Q: A phenylalanine sits on a strand of the putative toxin RelG from Desulfobacteraceae. What does a nanobody need to fit the site around it?

The target is: MYRVSFTPVAAEMFHSLHPDIRKEIKAATKELYNNPWLGKHLEDCLASFYSLRVKRYRIIYKVDNEKRIVVVCAIGHRRDVYDVASELL

The starting nanobody, numbered sequentially like the target, is: QVQLVESGGGLVQPGGSLRLSCAASGITYRVIGMGWYRQAPGKQRELVARSALDWGIEYADSVKGRFTISRDNDKSTVYLQMNSLKPEDTAVYYCNILTYDRRTHKVSESWGQGTQVTVSS

Modelled complex:
Amino acid sequence: MYRVSFTPVAAEMFHSLHPDIRKEIKAATKELYNNPWLGKHLEDCLASFYSLRVKRYRIIYKVDNEKRIVVVCAIGHRRDVYDVASELL
Amino acid sequence: QVQLVESGGGLVQPGGSLRLSCAASGITYRVIGMGWYRQAPGKQRELVARSALDWGIEYADSVKGRFTISRDNDKSTVYLQMNSLKPEDTAVYYCNILTYDRRTHKVSESWGQGTQVTVSS
Repeated sequence: MYRVSFTPVAAEMFHSLHPDIRKEIKAATKELYNNPWLGKHLEDCLASFYSLRVKRYRIIYKVDNEKRIVVVCAIGHRRDVYDVASELL
Repeated sequence: QVQLVESGGGLVQPGGSLRLSCAASGITYRVIGMGWYRQAPGKQRELVARSALDWGIEYADSVKGRFTISRDNDKSTVYLQMNSLKPEDTAVYYCNILTYDRRTHKVSESWGQGTQVTVSS
């Protein structure tokens, strides 16, 4: 099983979400505990990241397979989250 | 670089309590997880309690309701309050910390040397 952690930035994004969506995002991150490969592998400047779809929202995360750790790096509406994630780089 | 020093272990009777402490120093990156693991002789190291940023707190099923993980506001010290101790809780308890380098996006893992907890009548 994989240990799951949020970066400080992702934590701020998570807390800014509506409570209903936060519950769904939390449930989806629990699925990553069992299978971190559920998300879509991203391309270009985000090639080391994955994106997991939750309705109109996305969870951007990275997998350290050697340490068996999933790090949630960004969360947000599909319209905005990829631009925000690119700025984190 | 990161150094973890556990303390608070010892010998205690069944039903007793212990409070473990882990003092961390040399942290230069963002802390994204801290926790306690244990290993009994001849067994694999197992998770006891883990606190991760916004993921939450995880406990092994065998310790739920009896153990509580906590930490200082500054995140330099993590604690494990162990109540209602049983002989099967006898093990070396290890502190673990995860840090994240936002520049390289790499995770680093650090372990303490461990503190012995013995529960025996």

A: The answers rest on predictions. Every structure and outcome here is computed, and none is measured.

Q: The binder's R30, in CDR1, rests against target P8. What does R30D do?

A: It brings a large predicted gain and is kept. D30 still touches P8, while binder I32 loses a backbone hydrogen bond to target S5. Negative charge may suit this lysine-rich site, but the contacts don't explain the gain.

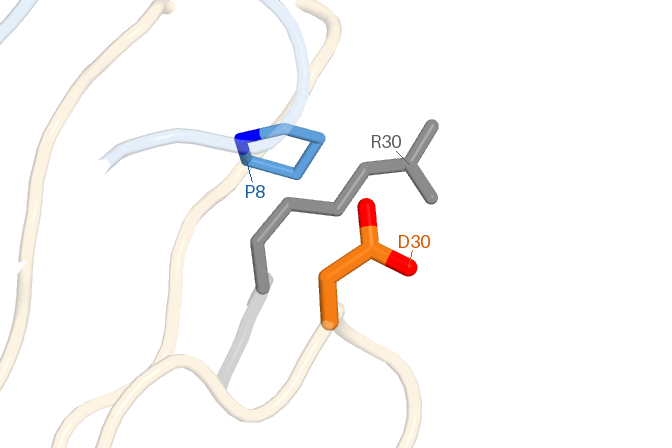
R30D beside target P8, with the old side chain gray, the new one orange and target residues blue. The close-ups each come from a single predicted structure, whose polar contacts are dashed; the text counts only contacts that most of the models share.

Q: W55, in CDR2, touches target V4, T29, K30 and Y33. How does W55I fare?

A: It performs about the same in silico, so tryptophan stays. Isoleucine touches target V4 and F6, and binder E58 picks up Y33, perhaps offsetting the missing ring.

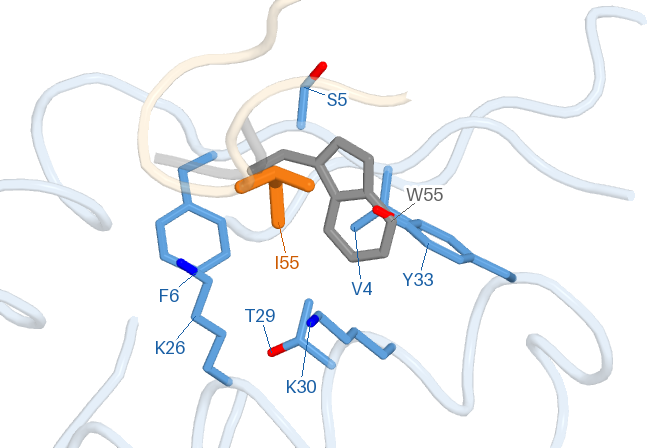
W55I among target V4, F6, T29, K30 and Y33.

Q: Its neighbour G56 has no steady contact with the target. What about G56L?

A: The modelled interface improves, making R30D+G56L the best design so far. The binder shifts, and leucine meets target V4, F6, T29 and Y33. It probably covers a hydrophobic patch between strand and helix that glycine cannot fill.

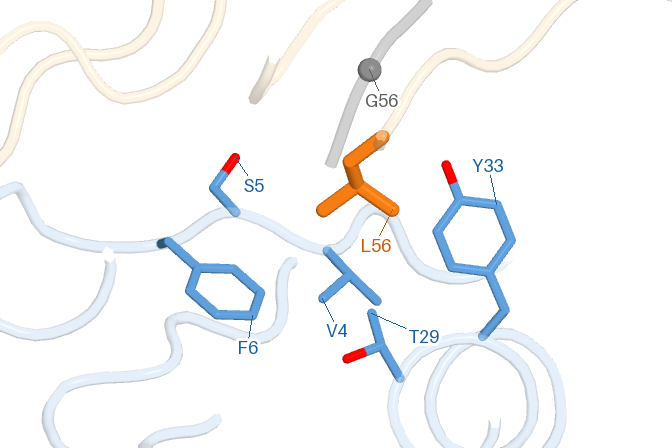
G56L with target V4, F6, T29 and Y33.

Q: In CDR1, I32 now contacts target S5, F6 and V71, with its backbone bond to S5 restored. What happens with I32V?

A: The variant underperforms in silico and is dropped. Valine keeps S5 and F6 and touches target T7, but loses V71. Being a carbon shorter, it may not span this stretch of sheet.

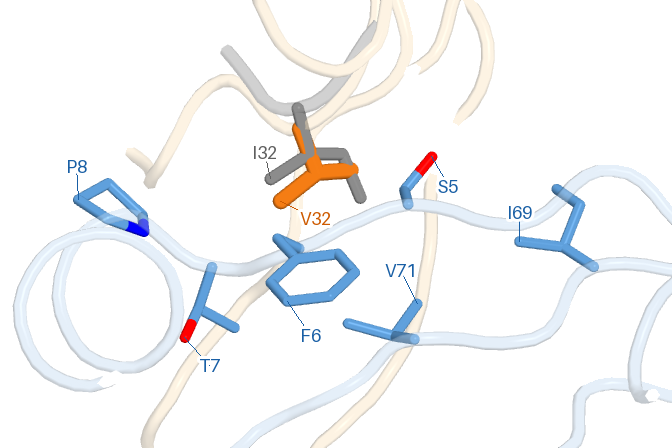
I32V near target S5, F6, T7 and V71.

Q: V107, in CDR3, lies against target K67 and I69, its backbone hydrogen-bonded to K67. And V107Y?

A: The prediction is level, and valine remains. Tyrosine bonds to target D64 and touches I69 and V71, but gives up K67, while binder I32 and Y100 lose V71. That looks like an even trade.

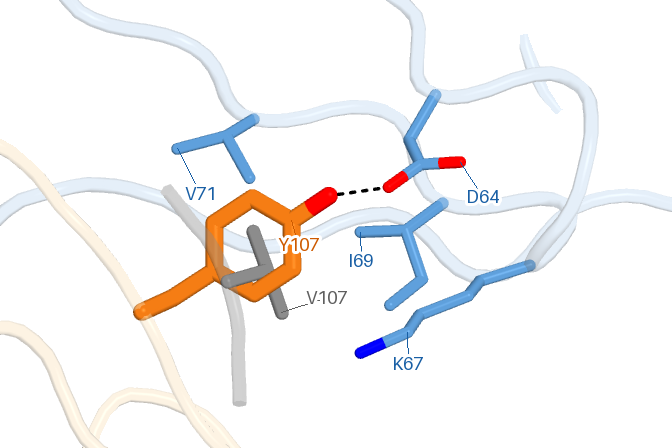
V107Y with target D64, K67, I69 and V71.

Q: R50, in CDR2, sits against the like-charged target R3 and hydrogen-bonds to S5 and the V4 backbone. What does R50Q change?

A: The modelled interface holds steady, so the swap is not kept. Glutamine still touches R3 but loses those bonds, a cost that may cancel the relief from charge repulsion.

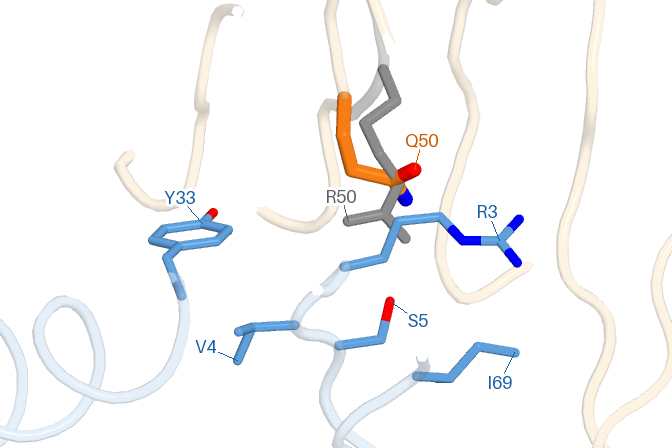
R50Q beside target R3, V4 and S5.

Q: H105, in CDR3, touches target K62 and L88 and bonds to the L88 backbone. How does H105L compare?

A: There is no clear predicted change, and histidine stays. Leucine retains only K62, suggesting that the L88 contact adds little.

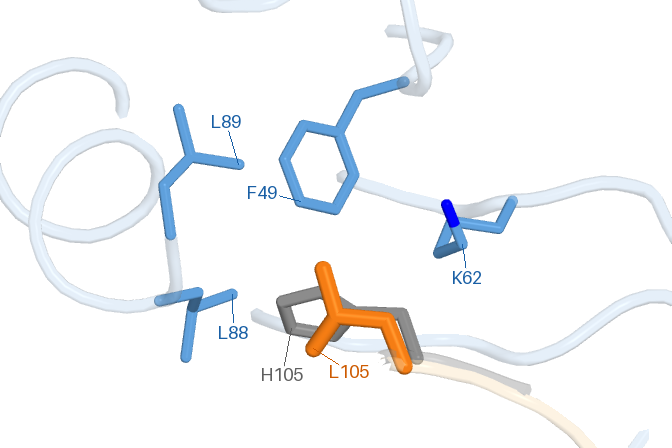
H105L near target K62 and L88.

Q: Back at I32, against target S5, F6 and V71, what does I32K do?

A: It causes a large predicted loss and is discarded. The binder can no longer be placed reliably, so its contacts are unknown. Burying a charge beside F6 and V71 is plausibly costly.

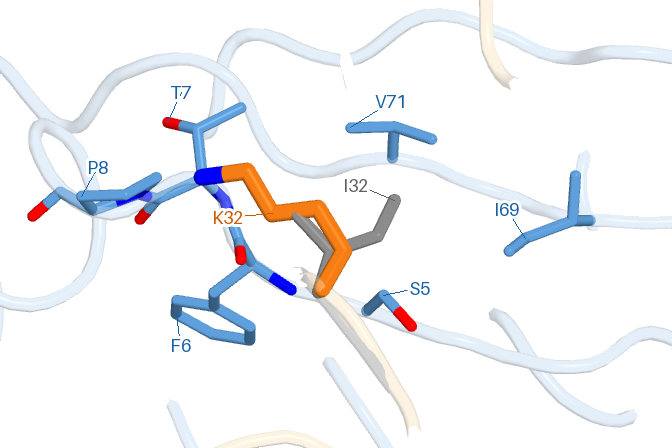
I32K laid onto the earlier design's pose, with target S5, F6 and V71.

Q: With L56 in place, binder W55 touches target F6, F14 and K26. What does W55I do here?

A: It outperforms the best design so far in silico, and R30D+W55I+G56L goes forward. I55 nestles against target F6, A11 and F14, its backbone bonding to K26. Binder I32 trades its S5 bond for one to the F6 backbone. L56 seems to have moved residue 55 into a spot that suits a compact hydrophobic group, which would explain why the same swap is neutral beside glycine.

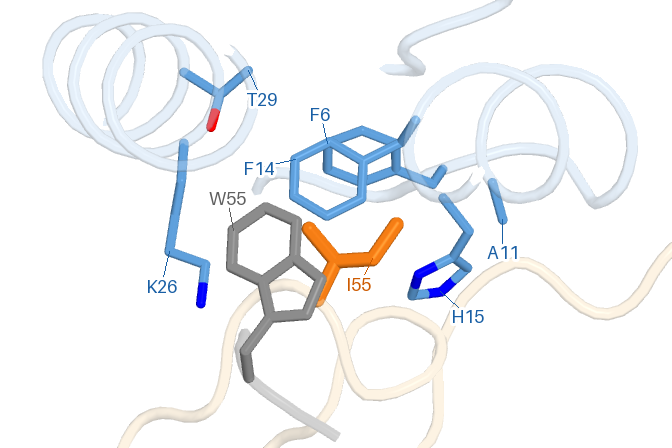
W55I among target F6, A11, F14 and K26.

Q: Binder L56 now contacts target V4, F6, K26, K30 and Y33. What about L56E?

A: The modelled interface deteriorates, so leucine stays. Glutamate keeps only K30, and binder I32 loses its bond to F6. A nearby lysine apparently cannot repay the lost hydrophobic packing.

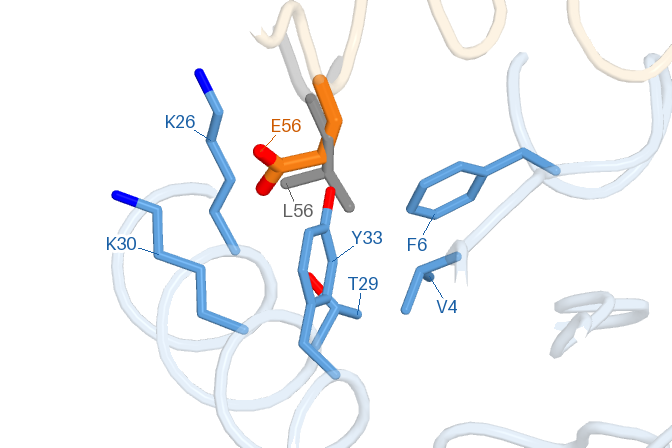
L56E with target V4, F6, K26, K30 and Y33.

Q: V31, in CDR1, only grazes target F6 and P8. How does V31L do?

A: It ties in silico and is set aside. Leucine also just brushes them, so this side chain probably lies outside the main interface.

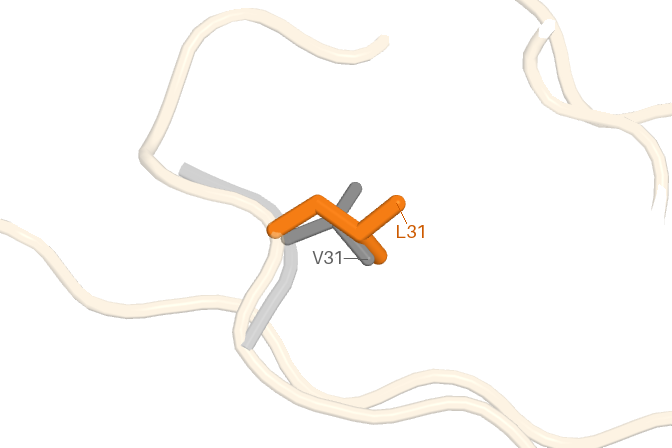
V31L, with no target residue close enough to draw.

Q: Binder I55 rests on target F6, A11 and F14. What follows from I55Q?

A: A predicted loss, so isoleucine remains. Glutamine keeps F14 and the backbone bond to target K26 but loses F6 and A11, while binder L56 slips off target V4 and Y33. A polar amide seems a poor match for this greasy surface.

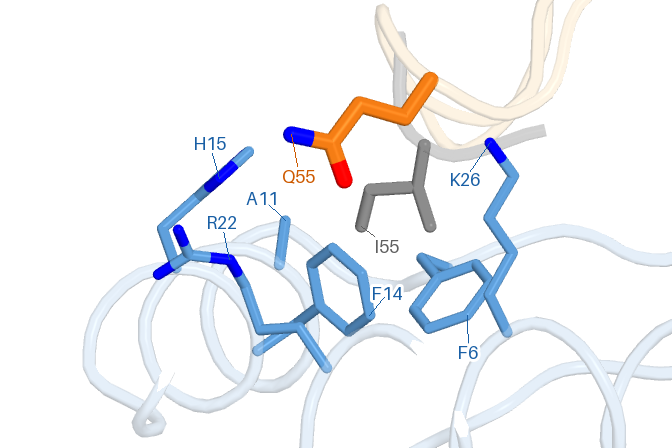
I55Q near target F6, A11, F14 and K26.

Q: And I55D, replacing the same contacts with F6, A11 and F14?

A: This variant also underperforms in silico and is dropped. Aspartate retains just the backbone bond to target K26, and binder L56 again loses V4 and Y33. Since that bond survives both swaps, side-chain packing is the likelier difference.

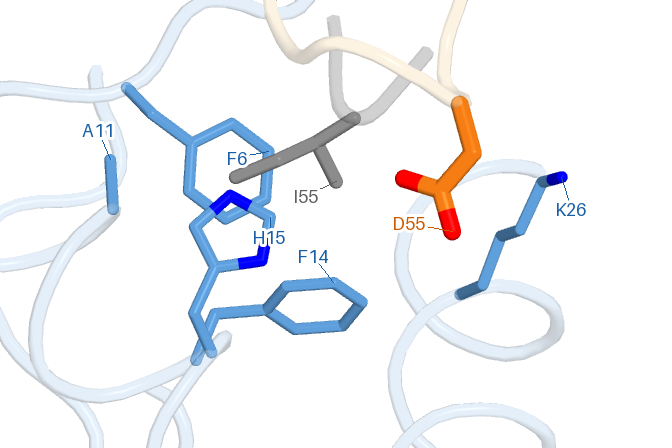
I55D beside target F6, A11, F14 and K26.

Q: Binder R50 now touches target R3 and bonds to the V4 backbone. What does R50Y give?

A: The predicted result is much the same, and arginine stays. Tyrosine keeps those contacts, leans on V4 and bonds to target S5. Binder I32 meanwhile swings its backbone bond from F6 back to S5 and leaves target T7, so the changes may balance.

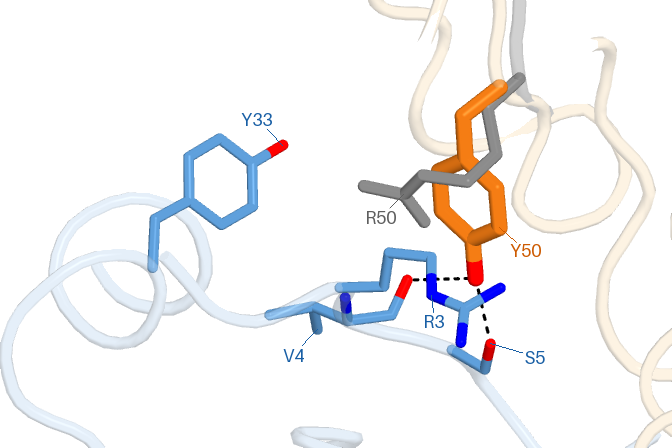
R50Y with target R3, V4 and S5.

Q: Y100, in CDR3, lies on target T7 and V71. How does Y100R fare?

A: The modelled interface deteriorates sharply, and the swap is rejected. No dependable arrangement of the complex emerges. Presumably a flexible, charged chain cannot replace the ring on V71, and target K62 may repel it.

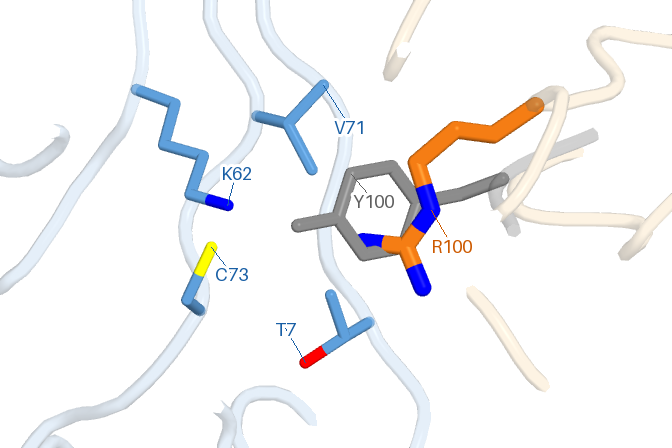
Y100R laid onto the earlier design's pose, with target T7, K62 and V71.

Q: L53, in CDR2, contacts target F6, P8 and A11. What about L53H?

A: It brings neither predicted gain nor loss, so leucine is retained. Histidine touches the same residues and bonds to the F6 backbone, which may just repay the cost of burying a polar ring.

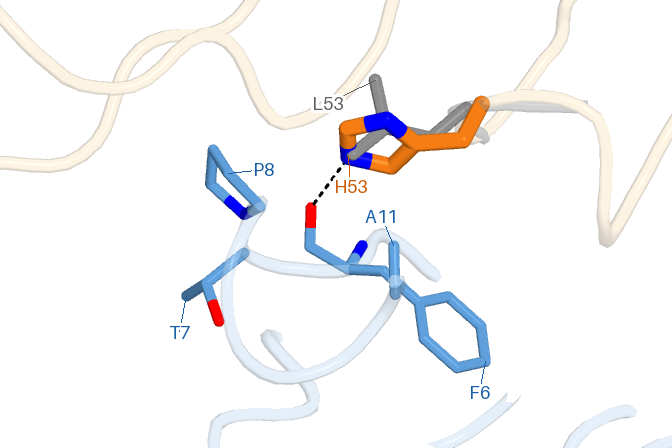
L53H near target F6, P8 and A11.

Q: Which design is best overall?

A: R30D+W55I+G56L, which far outperforms the start in silico and has a confidently predicted interface.

Its sequence is: QVQLVESGGGLVQPGGSLRLSCAASGITYDVIGMGWYRQAPGKQRELVARSALDILIEYADSVKGRFTISRDNDKSTVYLQMNSLKPEDTAVYYCNILTYDRRTHKVSESWGQGTQVTVSS

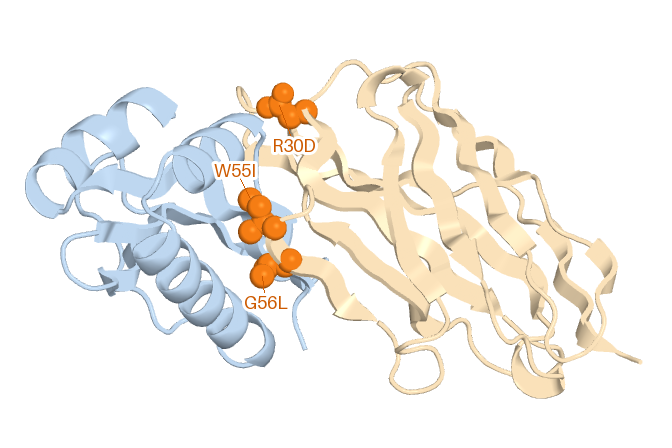
The whole final complex, target pale blue and binder pale orange, with the side chains changed by R30D+W55I+G56L as orange spheres.

Q: What does this target want from a binder?

A: The predictions favor hydrophobic packing around target F6: binder I55 toward A11 and F14, L56 toward V4 and Y33, and I32 reaching across to V71. They also favor tyrosine at binder position 100, over target T7 and V71, and aspartate rather than arginine at 30. Binder positions 31, 50, 53, 105 and 107 tolerate the swaps tried, and new hydrogen bonds there bring no clear predicted gain.

They argue against polar or acidic side chains at 55, glutamate at 56, a shorter side chain at 32 and, most strongly, positive charge at 32 or 100. Positions 55 and 56 are best chosen together, since isoleucine at 55 shows its predicted advantage once leucine sits beside it.